A minibinder for the transcription regulator AsnC/Lrp ligand binding domain-containing protein

Target sequence, possibly a single domain of the protein: MVLQRRRRTLIKVYVLVVAEPGSDKKVAQALREMPEVTNVHEVMGPYDVVVEFQVETMQEVPPILTERIRTVDGIESTTSLVTLPD

Starting binder sequence: QPSRIRFRRVFLDGDNGKTYTIASPEDALRQARRLARELRRRGMSRRDAERFVRRVEARIEALGGRPTYDEALTFLFDALADPEVMEALARPQ

Predicted structure:
């Protein structure tokens, strides 16, 4: 089987985060330290933080969500939007 | 309370507004079947599209049909990582 490169089709993921009361800045700072994260926005409204990250393969997405982001202290909940290539 | 209990939804957003929601373990196979129909529309053979679904289905069956949400999400995303699947999804229509 011939493997092909897929770098031009990066997968973008947006994570909408609800932080525990008083934890929004701590959560945002922790997320900004993650190497996969390209942007972190502290927001007002029903969500507290919006995180953007990009990966090269779909296999990278679940571990980031379940092991990296979900374990940040002070997160109450997350909702993730994963884009398919267009 | 850790966020794993509240990590409830992953949306795969396709072209032209098609969305594949994984909010429970059962959704992984449902969305795999919907994705297989899209792969067929984009030119993937019936055999290859069926193989994509069976990859998810077989791993669910190996756990007695009752994966956790995290397991189901992983099974679907592992199947999606196949270069032929990703190439087919990237094709213009």
């Amino acid at each position: 089987m011939v493997l092909q490169r897929r770098r031009r089709t990066l997968i973008k993921v947006y994570v909408l985060v609800v932080a525990e009361p008083g934890s929004d800045k701590k959560v945002a700072q922790a997320l900004r330290e993650m190497p996969e994260v390209t942007n972190v926005h502290e927001v007002m409204g029903p969500y507290d933080v919006v995180v953007e990250f990009q990966v090269e393969t779909m296999q990278e997405v679940p571990p980031i969500l379940t092991e990296r982001i979900r374990t940040v202290d002070g997160i109450e909940s997350t909702t993730s939007l994963v884009t398919l290539p267009d | 309370q850790p966020s794993r209990i509240r990590f409830r939804r992953v949306f795969l957003d396709g072209d032209n507004g098609k969305t594949y929601t994984i909010a429970s373990p059962e959704d992984a196979l449902r969305q795999a079947r919907r994705l297989a129909r899209e792969l067929r529309r984009r030119g993937m053979s019936r055999r290859d599209a069926e193989r994509f679904v069976r990859r998810v289905e077989a791993r669910i069956e190996a756990l007695g049909g009752r994966p956790t949400y995290d397991e189901a999400l992983t099974f679907l995303f592992d199947a999606l990582a196949d270069p032929e699947v990703m190439e087919a999804l990237a094709r213009p229509q």

Every structure and every change in binding described here was computed, not measured.

1. With the binder edit D13V, predicted binding improved greatly. D13, on the binder's first strand, had made no lasting contact, whereas V13 formed backbone hydrogen bonds with target V82 and L84. The pose shifted, and binder I5, R9 and D15 gained contacts with target I75, T79 and D86, respectively. Valine favors an extended backbone far more than aspartate does, so it probably helped the two proteins pair strand to strand. This variant became the best design so far.

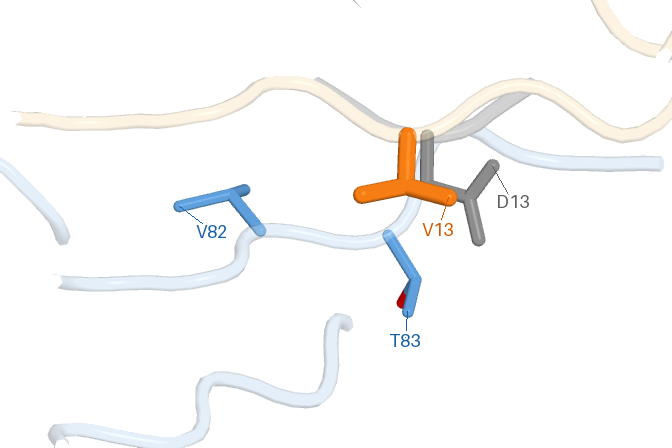
D13V beside target V82 and T83, with the old side chain in gray, the new one in orange and target residues in blue. In every panel, a dashed line is a polar contact in that particular model; the text goes by what most predictions agree on, which may be fewer bonds.

2. The Q1S variant was compared with the best design so far, and its predicted binding was judged equivalent. Neither residue at the binder's N-terminus held a contact with the target, and binder I5 left target I75 at no evident cost. The edit was not kept.

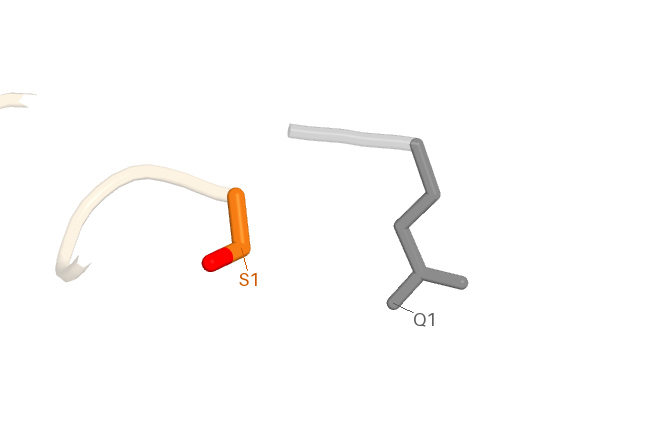
Q1S, with the old binder laid onto the new pose and no target residue near enough to draw.

3. The effect of L12F+G14N+F77V was to reduce predicted binding. Binder F12 added target M58 to the V82 and L84 contacts of the leucine, and binder N14 rested on L84, which glycine had only grazed. On the binder's third helix, however, V77 retained target M58 and P62 but lost V61 and V82. Shrinking that side chain may have outweighed the gains, although the edits were not separated. All three were dropped.

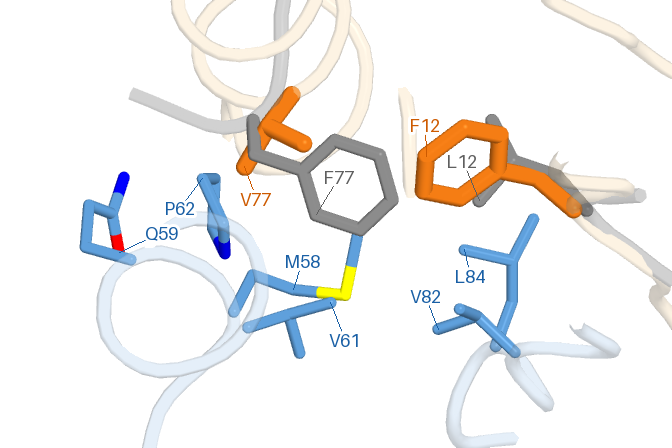
F77V and L12F among target M58, Q59, V61, P62, V82 and L84.

4. In the case of D70Y, modelled binding suffered. D70, on the binder's third helix, had lain against target T66 and formed a salt bridge with target R70. Tyrosine preserved the T66 contact but offered the arginine no opposite charge, which probably explained the decline. The aspartate stayed.

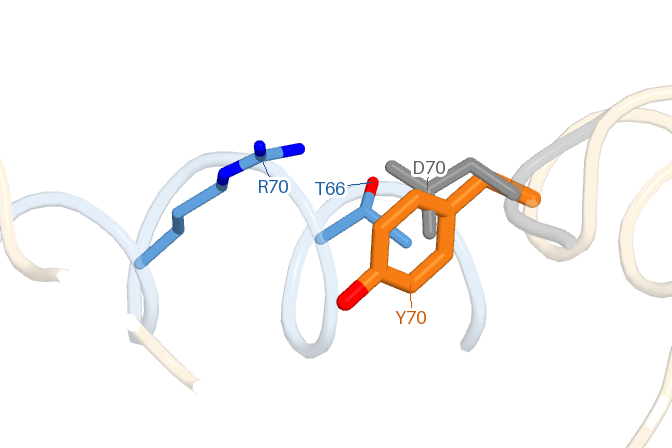
D70Y next to target T66 and R70.

5. Set against the best design so far, L73K+F77L+D78L was predicted to bind far worse. The binder could not be placed reliably, so its new contacts were unknown. Previously, binder L73 and F77 had both covered target P62, with F77 also reaching M58, V61 and V82, while binder D78 had skimmed target Q59. Burying a lysine in so nonpolar a patch would be costly, but the other edits may also have contributed. The variant was discarded.

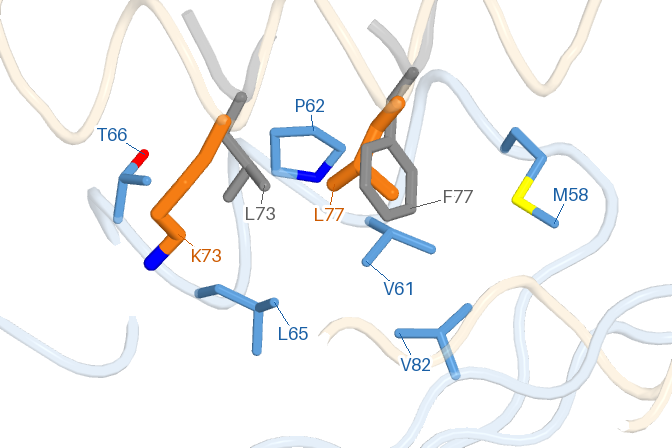
F77L and L73K, with the variant laid onto the earlier pose, near target M58, V61, P62, L65, T66 and V82.

6. What F11I did was boost predicted binding. Both residues, on the binder's first strand, lay against target T79 and L81 and made backbone hydrogen bonds with S80 and V82, while binder D15 lost its contact with target D86. The contacts therefore did not explain the gain, though the preference of beta-branched side chains for strands may have played a part. The best design so far now carried D13V+F11I.

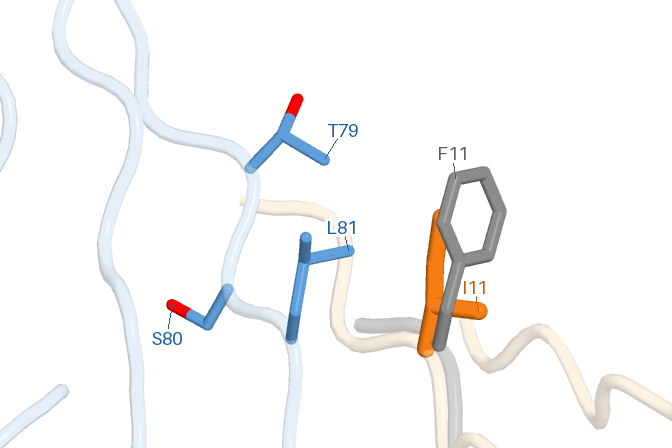
F11I alongside target T79, S80 and L81.

7. With R9Y+V10L+L73F, computed binding suffered badly. Binder R9 had hydrogen-bonded to target T78, T79 and S80, whereas Y9 simply leaned on L65 and S80. Binder position 10, formerly in faint contact, now made the backbone bonds to target S80 and V82 previously seen at position 11, and binder R6 replaced F7 opposite target T78. This suggested that the strand had slipped out of register as the pose moved. Binder F73 kept target P62 and added L65. No single edit could be blamed, and none was retained.

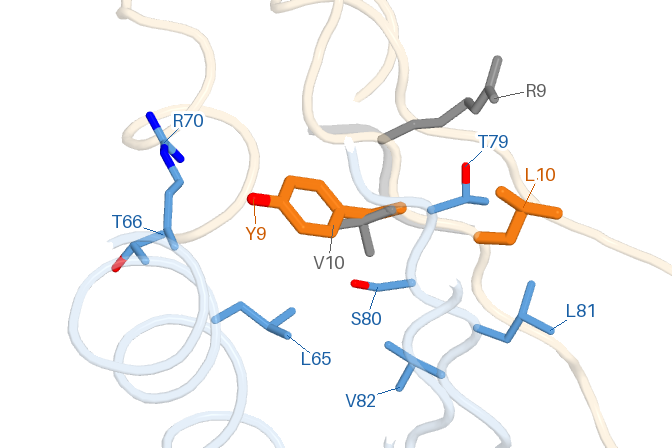
R9Y and V10L with target L65, T66, R70, T79, S80, L81 and V82.

8. The V10H variant was judged far worse in predicted binding than the best design so far. Binder V10 had only brushed target L65, S80 and V82, and histidine instead met T83 in a shifted pose. Binder I5, R9 and L12 lost contacts with target S77, T79 and L84, respectively, although binder L89 gained L84. The valine probably occupied a space unsuited to a larger, more polar ring, and it was kept.

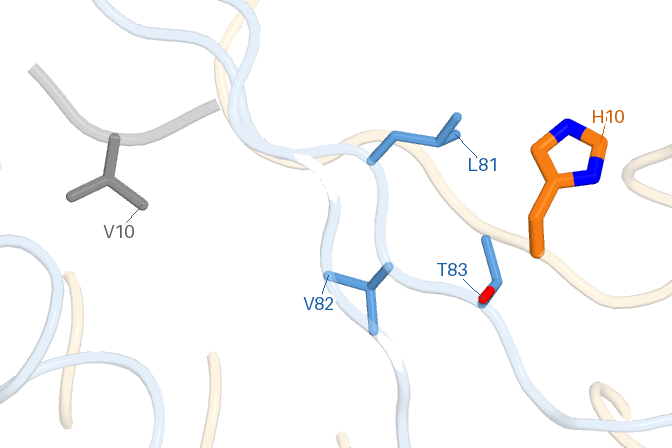
V10H near target L81, V82 and T83, with the old binder laid onto the new pose.

9. Y20F essentially left predicted binding as it was. Either ring, projecting from the binder's second strand, sat against target L84, so the hydroxyl appeared dispensable. Binder D15 regained target D86 without evident benefit. The edit was not adopted.

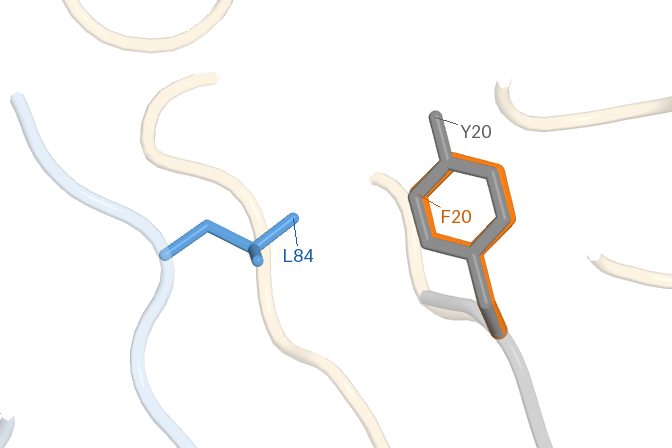
Y20F beside target L84.

10. As for I5T, modelled binding was about the same. I5, in the binder's opening loop, had rested on target S77, while the smaller threonine made only glancing contact with R70, I75, E76 and S77. The isoleucine's packing thus seemed to contribute little. The best design so far was unchanged.

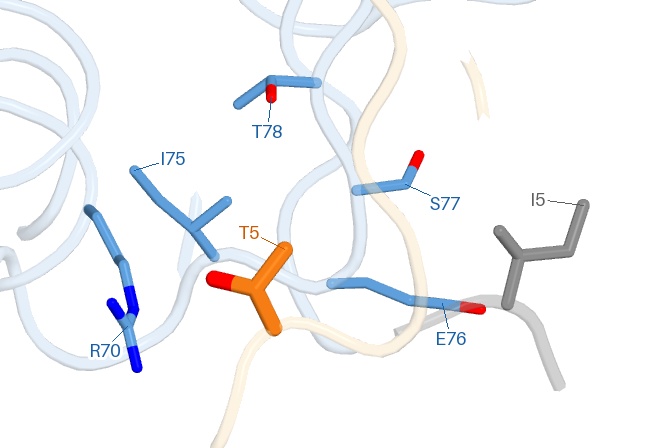
I5T near target R70, I75, E76, S77 and T78, with the old binder laid onto the new pose.

11. When F77L was weighed against the best design so far, its predicted binding was worse. Leucine still touched target M58, V61 and P62 but fell short of V82. Nearby, binder L73 lost target P62 and binder L80 lost target M58, although binder T74 picked up P62. Hydrophobicity alone was apparently insufficient, as only the larger ring spanned the distance from the target's helix to its strand. Phenylalanine was retained.

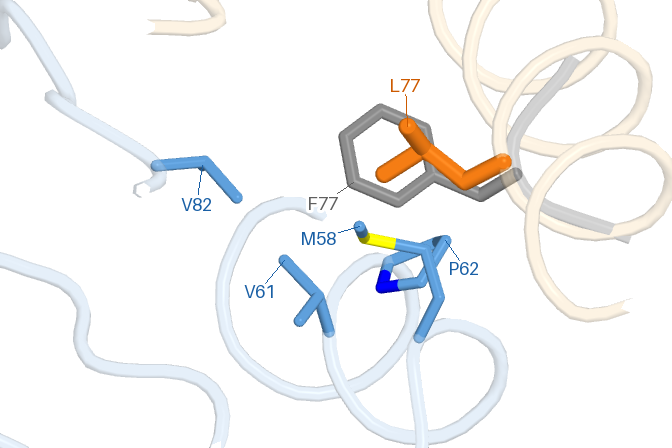
F77L among target M58, V61, P62 and V82.

12. In essence, Q31A made no difference to predicted binding. Neither glutamine nor alanine at this site on the binder's first helix engaged the target steadily, which was consistent with the outcome. The edit was set aside.

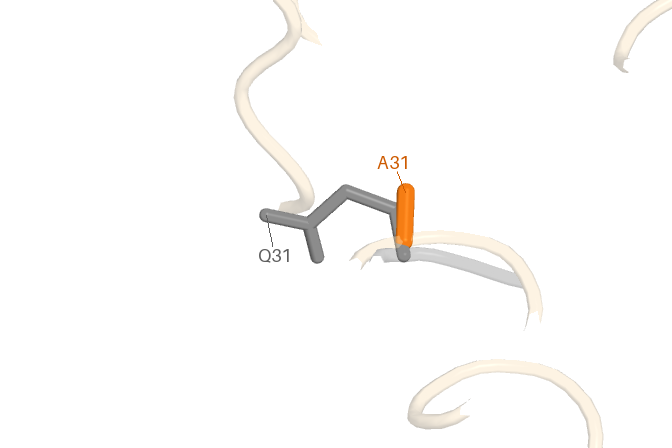
Q31A, with no target residue close enough to be shown.

13. In the case of V10H+F77T+E87Y, predicted binding fell sharply, and no dependable model of the complex emerged. V10H had already been very damaging alone, and F77T removed the ring that had covered target M58, V61, P62 and V82. Binder E87, on the fourth helix, had lacked any stable contact, so the first two edits were the likelier causes. None was carried forward.

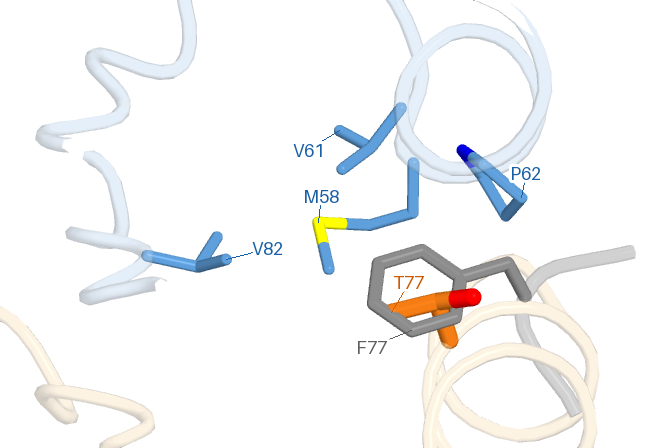
F77T with target M58, V61, P62 and V82.

14. The F7Y variant was judged comparable to the best design so far in computed binding. Binder Y7 preserved the backbone hydrogen bond to target T78 and added a contact with S77. The position seemed to act mainly through its backbone, which an added hydroxyl need not disturb. F7 remained.

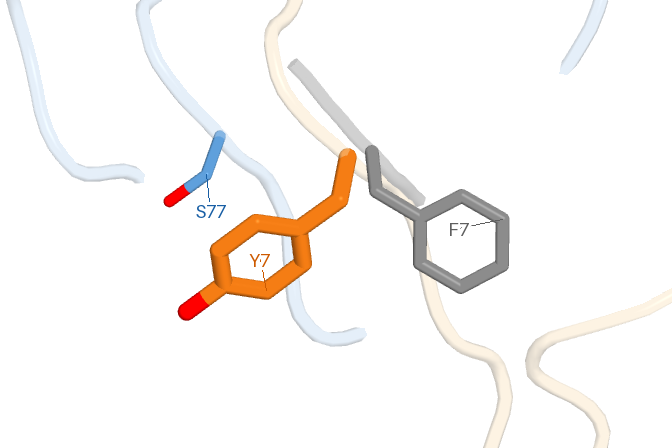
F7Y beside target S77.

15. The effect of Q1S+I5Q+D15A was to boost predicted binding. Binder position 1 stayed free of the target. Where binder I5 had rested on target S77, Q5 hydrogen-bonded to the backbone of R70 and lay against I75 and E76. Binder A15 touched target D86, which D15 had not done in the preceding best design, and binder R6 settled against target E76. Since Q1S had earlier been neutral, the gain plausibly came from the glutamine's hydrogen bond, the removal of a negative charge near D86, or both. All three edits joined the best design so far.

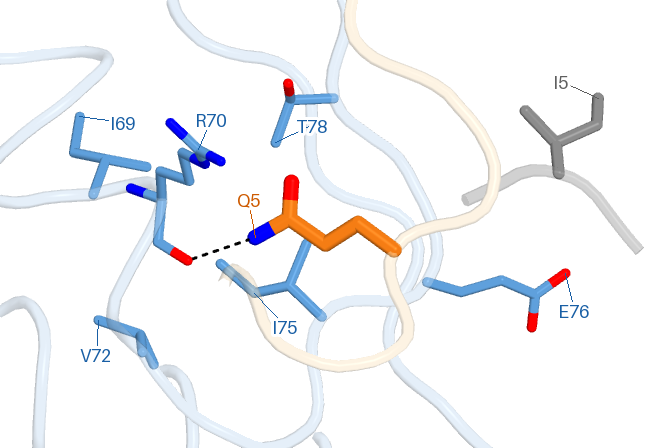
I5Q among target I69, R70, V72, I75, E76 and T78, with the old binder laid onto the new pose.

16. With D78N, modelled binding suffered severely. Aspartate and asparagine alike, on the binder's third helix, barely reached target Q59, so local contacts did not explain the result. The losses lay in the opening loop, where binder Q5 parted from target R70 and I75, and binder R6 lost its backbone bond to target E76. The charge may have mattered indirectly, and D78 was kept.

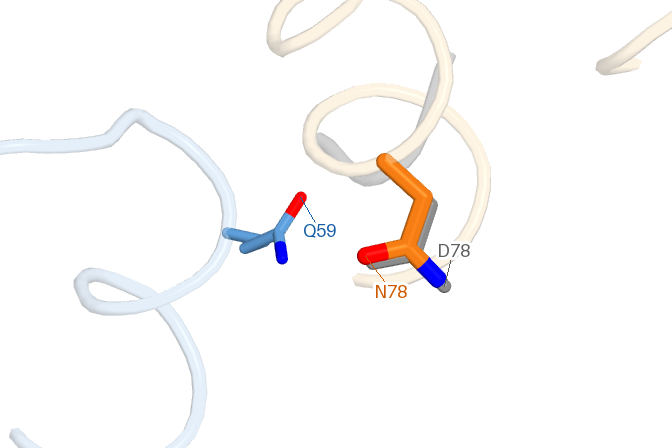
D78N next to target Q59.

17. Compared with the best design so far, G14I was predicted to bind about equally well. Isoleucine, at the end of the binder's first strand, pressed on target L84, which glycine had scarcely met. Binder V13 and M86 gained contacts with target T83 and L84, but binder A15, Y20 and L89 lost theirs with D86, L84 and P85, respectively. These changes may have cancelled out, and the edit was not kept.

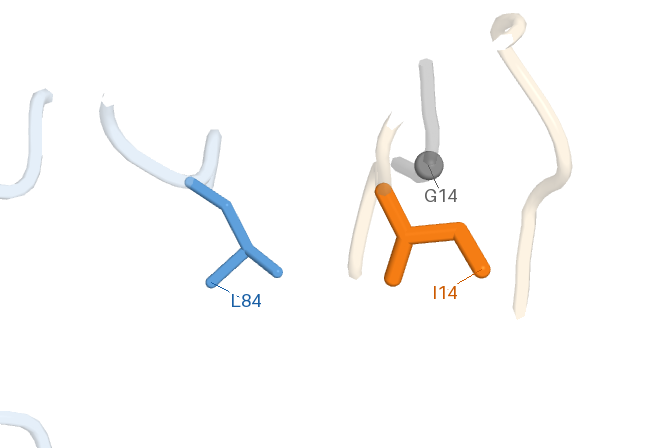
G14I beside target L84.

The best design overall was variant 15, which carried Q1S+I5Q+F11I+D13V+D15A and was predicted to bind far better than the start, with a confidently modelled interface.

Final binder sequence: SPSRQRFRRVILVGANGKTYTIASPEDALRQARRLARELRRRGMSRRDAERFVRRVEARIEALGGRPTYDEALTFLFDALADPEVMEALARPQ

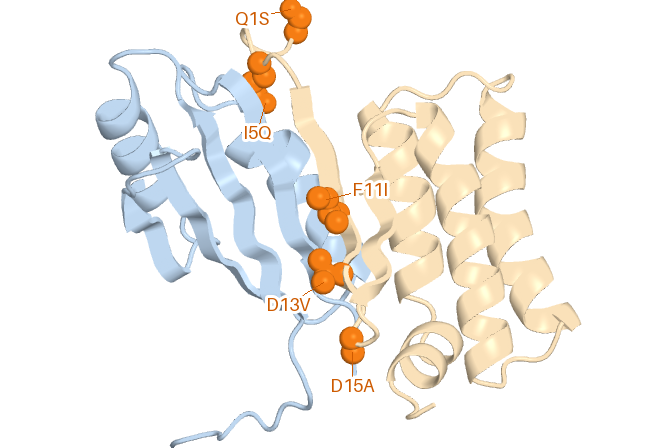
The whole final complex, with the target in pale blue, the binder in pale orange and side chains that differ from the start as orange spheres.

The predictions favored a binder that paired its first strand with target residues E76 to L84, using the backbone of binder positions 6, 7, 9, 11 and 13. Beta-branched side chains suited this strand, with valine preferred to aspartate at 13 and isoleucine to phenylalanine at 11. Position 10 did best as a compact valine despite its faint contacts. In the flanking loops, glutamine at 5 and alanine at 15 were favored in combination.

On the binder's third helix, the predictions favored phenylalanine at 77 over target M58, V61, P62 and V82, flanked by nonpolar L73 and L80. They also favored aspartate at 70, opposite target R70, and at 78, for less obvious reasons. The single edits tried at binder positions 1, 7, 14, 20 and 31 mattered little. The changes to avoid were a smaller side chain at 77, histidine at 10, loss of the acid at 70 or 78, and combinations that moved the strand out of register.